# Interface mutations in a minibinder against aminoglycoside N(6')-acetyltransferase type 1

The starting design is an 83-residue helical minibinder that rests its second and third helices against aminoglycoside N(6')-acetyltransferase type 1. Every structure and binding outcome described here is computed, not measured.

Target sequence: MRIEQATDEHLEAWMRLRTELWPDSSFEHHRAELAQFRANANAVAFLAIDSAGHVVGFAEATLRHDYVNGCETSPVLFLEGIYVLSEHRREGAAGALCQAVADWGLAAGCTEFASDALIDNLASHAFHAALGFVETKRVVYFRKLL

Starting design: MDIDFDELYRQLEESSGSGVSEEELRLAKSLMRAARMMRLSGDSARNEQLRQRYYSYKDYLLRLARENGTIPFFLPFIEILER

Binder R26, L27, S30, Y57 and Y60 gather around Y67 in a target loop. Binder R33, R46 and R53 form salt bridges with target carboxylates, while Q52, Y55 and S56 meet target Y141. Each candidate is made from the current lead, initially this design, and compared with it.

## 1. R26N+Y55L+Y57N

These mutations replace R26 on helix 2 and Y57 on helix 3, both against target Y67, and Y55, against target Y141. The modelled interaction becomes far weaker, with no reliable pose. The loss cannot be assigned to any one mutation.

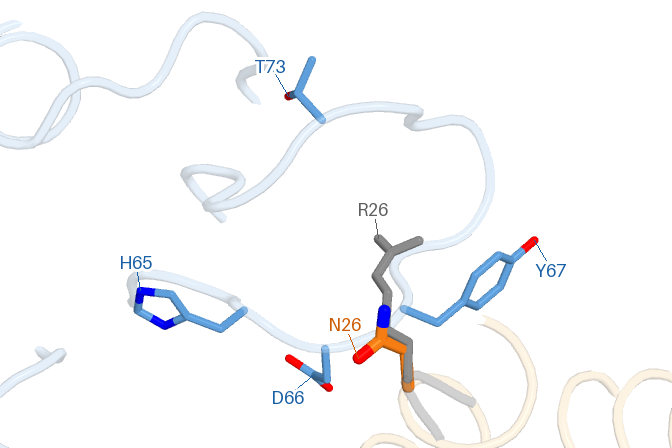
R26N overlaid on the earlier pose near target D66 and Y67, with the old side chain gray, the new one orange and target residues blue. Dashes in these pictures mark polar contacts in a single prediction; the text follows the consensus of the predictions, so the two can differ.

## 2. R46L

R46L removes a helix 3 arginine that lies against target W22, near R18, and pairs with E33. Predicted binding weakens sharply, and the binder's placement becomes uncertain. Leucine could plausibly pack against tryptophan, but it cannot replace the salt bridge.

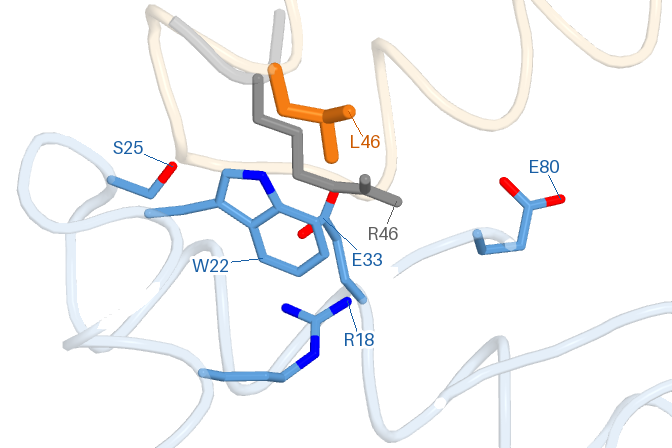
R46L on the earlier pose, near target R18, W22 and E33.

## 3. Y55L

Y55L exchanges the helix 3 ring resting on target Y141 for a smaller aliphatic group. The modelled interaction gets stronger, making this the current lead. L55 keeps the packing and adds a backbone hydrogen bond to Y141, perhaps because leucine lets the helix settle closer. Binder G42 and D43 also take over from S44 at target D24 and S25.

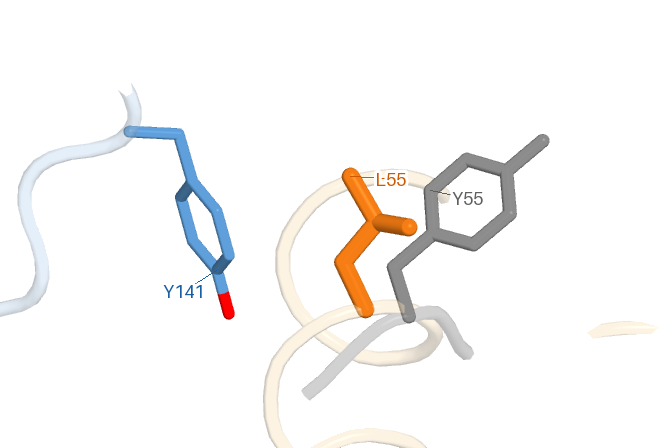
Y55L beside target Y141.

## 4. Y57N

Y57N shortens a helix 3 residue that hydrogen-bonds to target R64 and contacts Y67 and N69. The result is a much weaker modelled interaction. N57 hydrogen-bonds to target D66 and the Y67 backbone, but binder R26 and S30 lose their bonds to that backbone. In this setting, the exchange appears unfavorable.

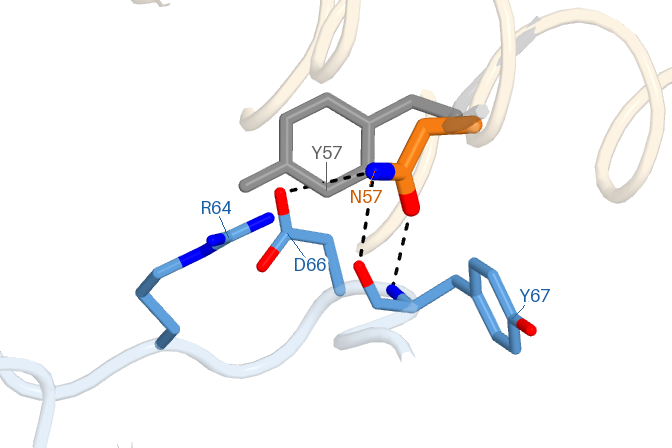
Y57N near target R64, D66 and Y67, with the old binder overlaid on the new pose.

## 5. M37R+L55F+Y57F

Binder M37, on helix 2, grazes target E80, while L55 meets target Y141 and Y57 bonds to target R64. With all three replaced, the modelled interaction is far weaker and no dependable pose emerges. Losing the Y57 hydroxyl may contribute, although its effect is not isolated.

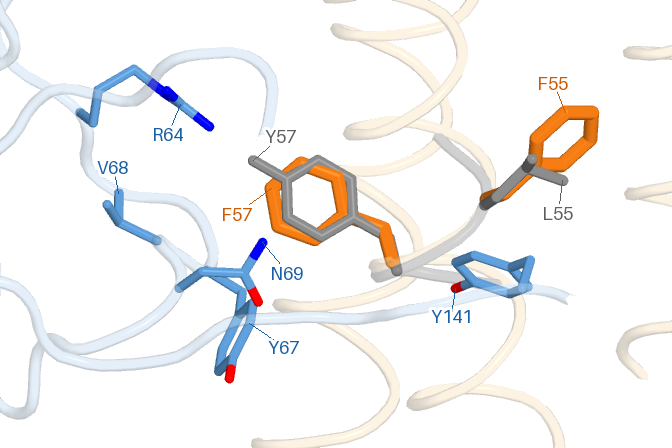
Y57F and L55F on the earlier pose, near target R64, Y67 and Y141.

## 6. S41T+R46W+Q52F

This candidate alters loop residue S41, which brushes target S25 and E33, along with R46, paired with target E33, and Q52, lightly touching target L118 and Y141. Predicted binding falls steeply, leaving the pose unresolved. As with R46L, the missing salt bridge is a possible cause.

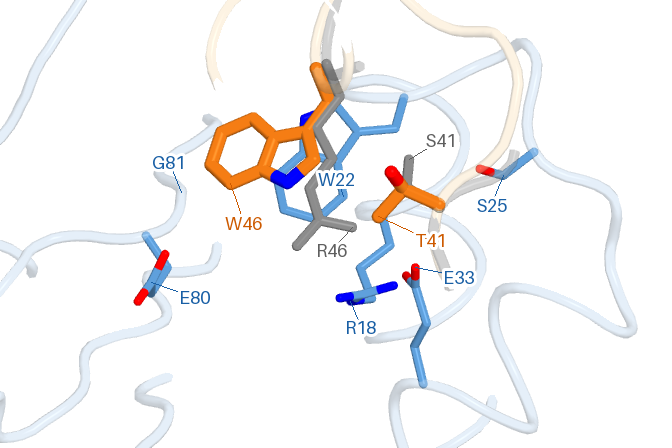
R46W and S41T on the earlier pose, near target W22, S25 and E33.

## 7. K29L

K29L removes a helix 2 charge in marginal contact with target D66. The modelled interaction weakens greatly, without a settled pose. So slight a contact does not explain this, though longer-range attraction to the aspartate might matter.

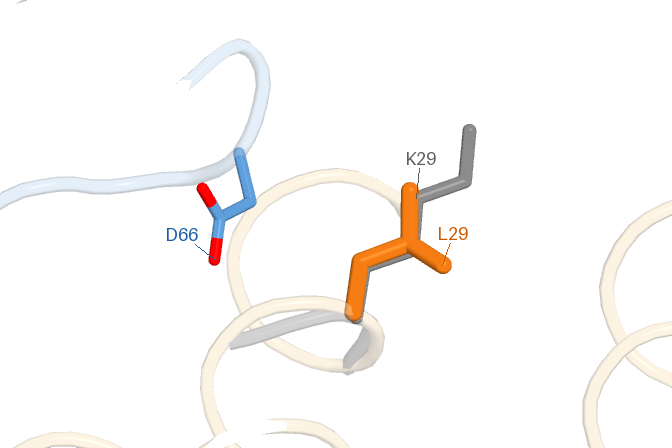
K29L on the earlier pose, beside target D66.

## 8. R26N

R26N, now alone, changes a residue that lies against target D66 and Y67 and shares a backbone hydrogen bond with the latter. Computed binding is much weaker, and the binder cannot be placed reliably. Asparagine may lack the reach or charge to hold this loop.

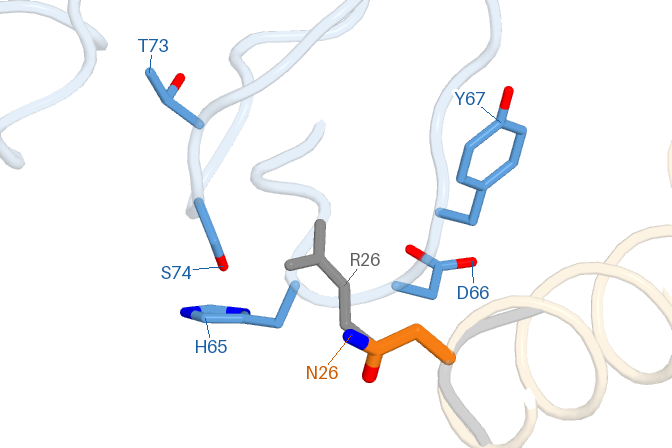
R26N on the earlier pose, near target H65, D66 and Y67.

## 9. L40A

L40A trims the helix 2 side chain covering target E33 and Q36. A far weaker modelled interaction follows, with no trustworthy pose. A methyl group is probably too short to reach these residues.

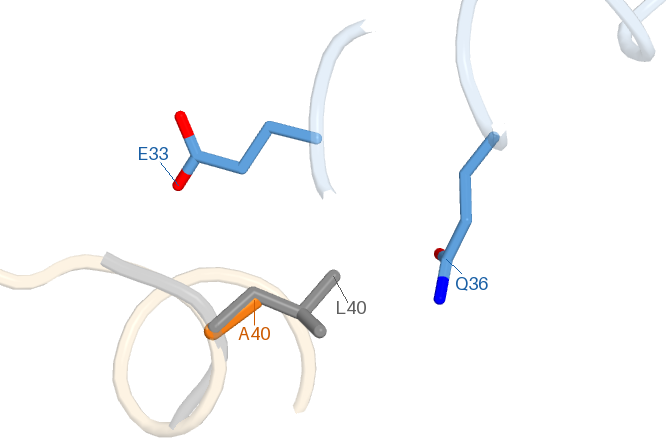
L40A on the earlier pose, facing target E33 and Q36.

## 10. Q52F

Q52F puts a ring on helix 3 where glutamine only skims target L118 and Y141. The modelled interaction gets much weaker. F52 packs against both, and binder D59 reaches Y141, but binder R33 loses its hydrogen bond to target T62. The added bulk may disturb the fit elsewhere.

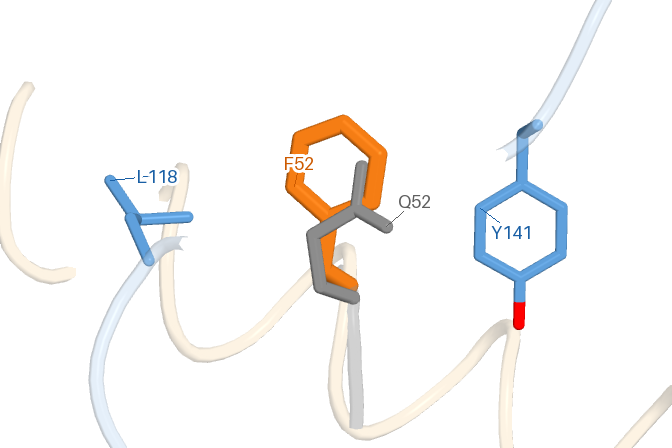
Q52F beside target L118 and Y141.

## 11. R33E

R33E reverses the charge of a helix 2 residue that pairs with target E80, hydrogen-bonds to T62 and lies against R64. Predicted binding drops heavily, and no clear pose remains. Glutamate probably repels E80, outweighing any attraction to R64.

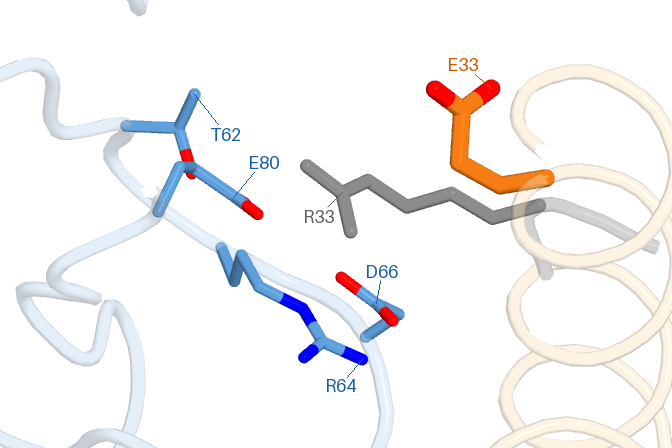
R33E near target T62, R64 and E80.

## 12. L31A+S56D+Y57N

Binder L31, on helix 2, has no persistent target contact. On helix 3, S56 hydrogen-bonds to target N69 and Y141, and Y57 to target R64. Together the mutations strengthen the modelled interaction, and all three join Y55L in the current lead.

D56 packs against target V139 and Y141, bonding to the latter through both backbone and side chain, while N57 only grazes target Y67. Binder S30 gains a hydrogen bond to target R64, and binder R53 loses its salt bridge to target E80. Since Y57N alone is harmful, its companions seem to compensate, plausibly through D56.

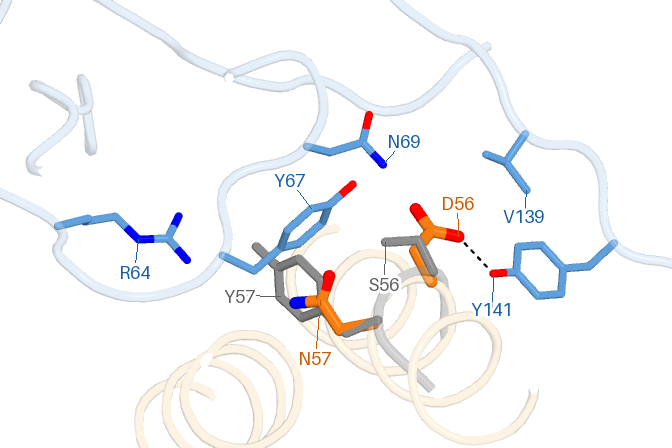
S56D and Y57N near target Y67, V139 and Y141.

## 13. E7A+L40M+I80E

Binder E7 and I80, on helices 1 and 4, make no lasting target contact, whereas L40 covers target E33 and Q36. Mutating them leaves the modelled interaction far weaker and the pose undetermined. The contacts do not reveal why, although a charge at position 80 could disturb the binder's fold.

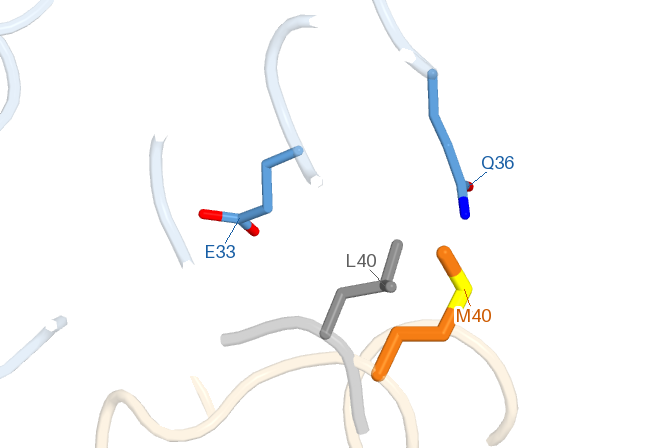
L40M on the earlier pose, facing target E33 and Q36.

## 14. R26N+S30G+L40M

Here L40M accompanies mutations at R26 and S30, which both hydrogen-bond to the target loop at D66 and Y67. The computed interaction weakens markedly, with no convincing placement. R26N, already harmful alone, may be enough to explain this.

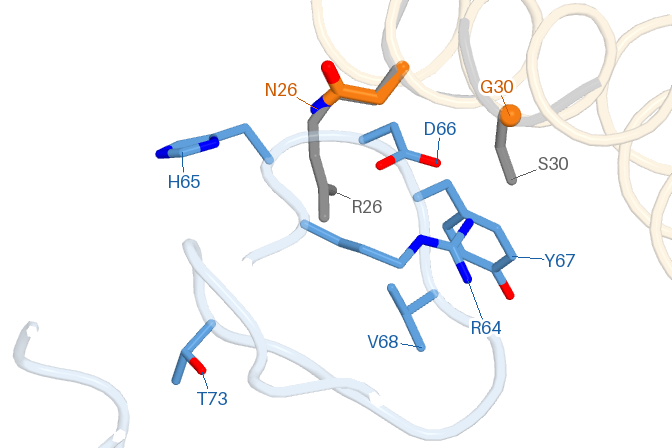
R26N and S30G on the earlier pose, near target R64, D66 and Y67.

## 15. S44H+R53L+D59E

Three helix 3 residues change: S44 bonds to target D24, R53 contacts target F78 and pairs with D116, and D59 brushes target Y141. Modelled binding is far weaker, and the pose is uncertain. Removing the R53 salt bridge is a plausible but unisolated cause.

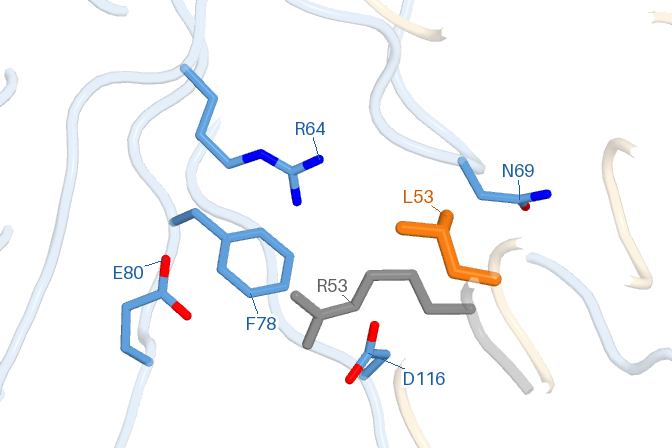
R53L on the earlier pose, near target F78, E80 and D116.

## 16. S30G+L40M+A45S

Binder S30 hydrogen-bonds to target R64, D66 and Y67, L40 covers target E33 and Q36, and A45, on helix 3, skims target D24 and L118. The modelled interaction grows stronger with these mutations, and the candidate becomes the current lead.

M40 extends its packing to target A32, while G30 and S45 make only faint contacts. Binder R53 regains its salt bridge with target E80, and R26 trades its hydrogen bonds to target D66 and Y67 for packing against H65. Methionine's reach and the room left by glycine may allow a better fit, but no single mutation can be credited.

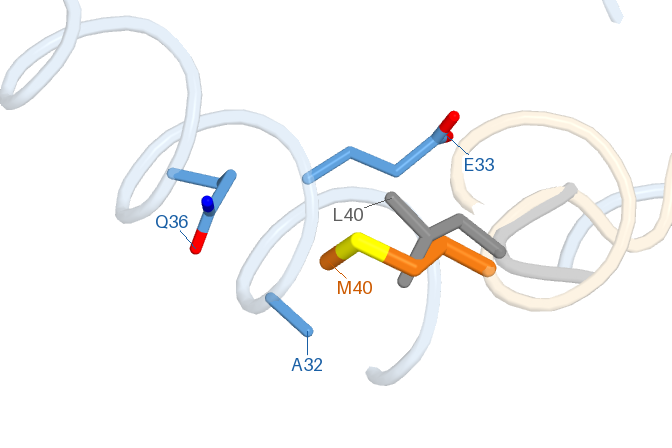
L40M against target A32, E33 and Q36.

## 17. R26N

R26N now replaces an arginine whose only steady contact is target H65. The modelled interaction becomes much weaker, and no reliable pose is found. Arginine's length or charge apparently matters even without the earlier hydrogen bonds.

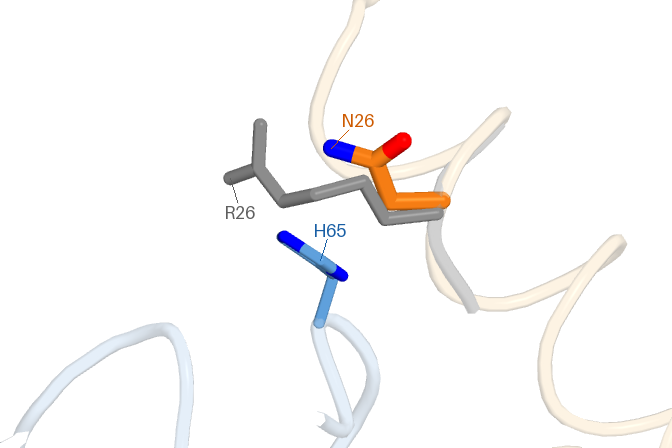
R26N on the earlier pose, beside target H65.

## The final design and what the target favors

Candidate 16 is the best overall, carrying S30G+L31A+L40M+A45S+Y55L+S56D+Y57N. Its modelled interaction is far stronger than the starting design's, and its interface is predicted with confidence.

Final design: MDIDFDELYRQLEESSGSGVSEEELRLAKGAMRAARMMRMSGDSSRNEQLRQRYLDNKDYLLRLARENGTIPFFLPFIEILER

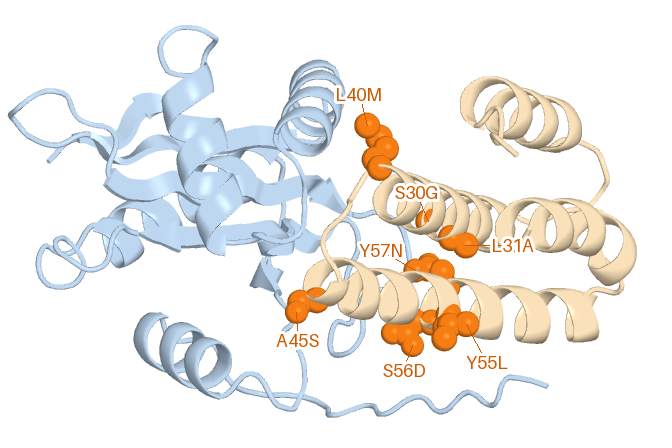
The final complex, with the target pale blue, the binder pale orange and side chains that differ from the start as orange spheres.

The predictions favor arginine at binder position 26, beside the target's H65–Y67 loop, and at 46, paired with target E33. Binder R53, paired with target E80, probably helps too. Position 40 suits a long hydrophobic side chain over target E33 and Q36. Against target Y141, leucine is preferred to tyrosine at 55, and aspartate at 56 is favored in combination with A31 and N57. Binder L27, N57 and Y60 surround target Y67, while polar D43, S44 and Q49 supply hydrogen bonds around target D24 and D116.

The predictions disfavor removing positive charge at binder positions 26, 29 and 46, reversing it at 33, shrinking 40 to alanine, placing phenylalanine at 52, and introducing Y57N alone. New local contacts do not ensure stronger predicted binding, since they can come at the expense of hydrogen bonds elsewhere.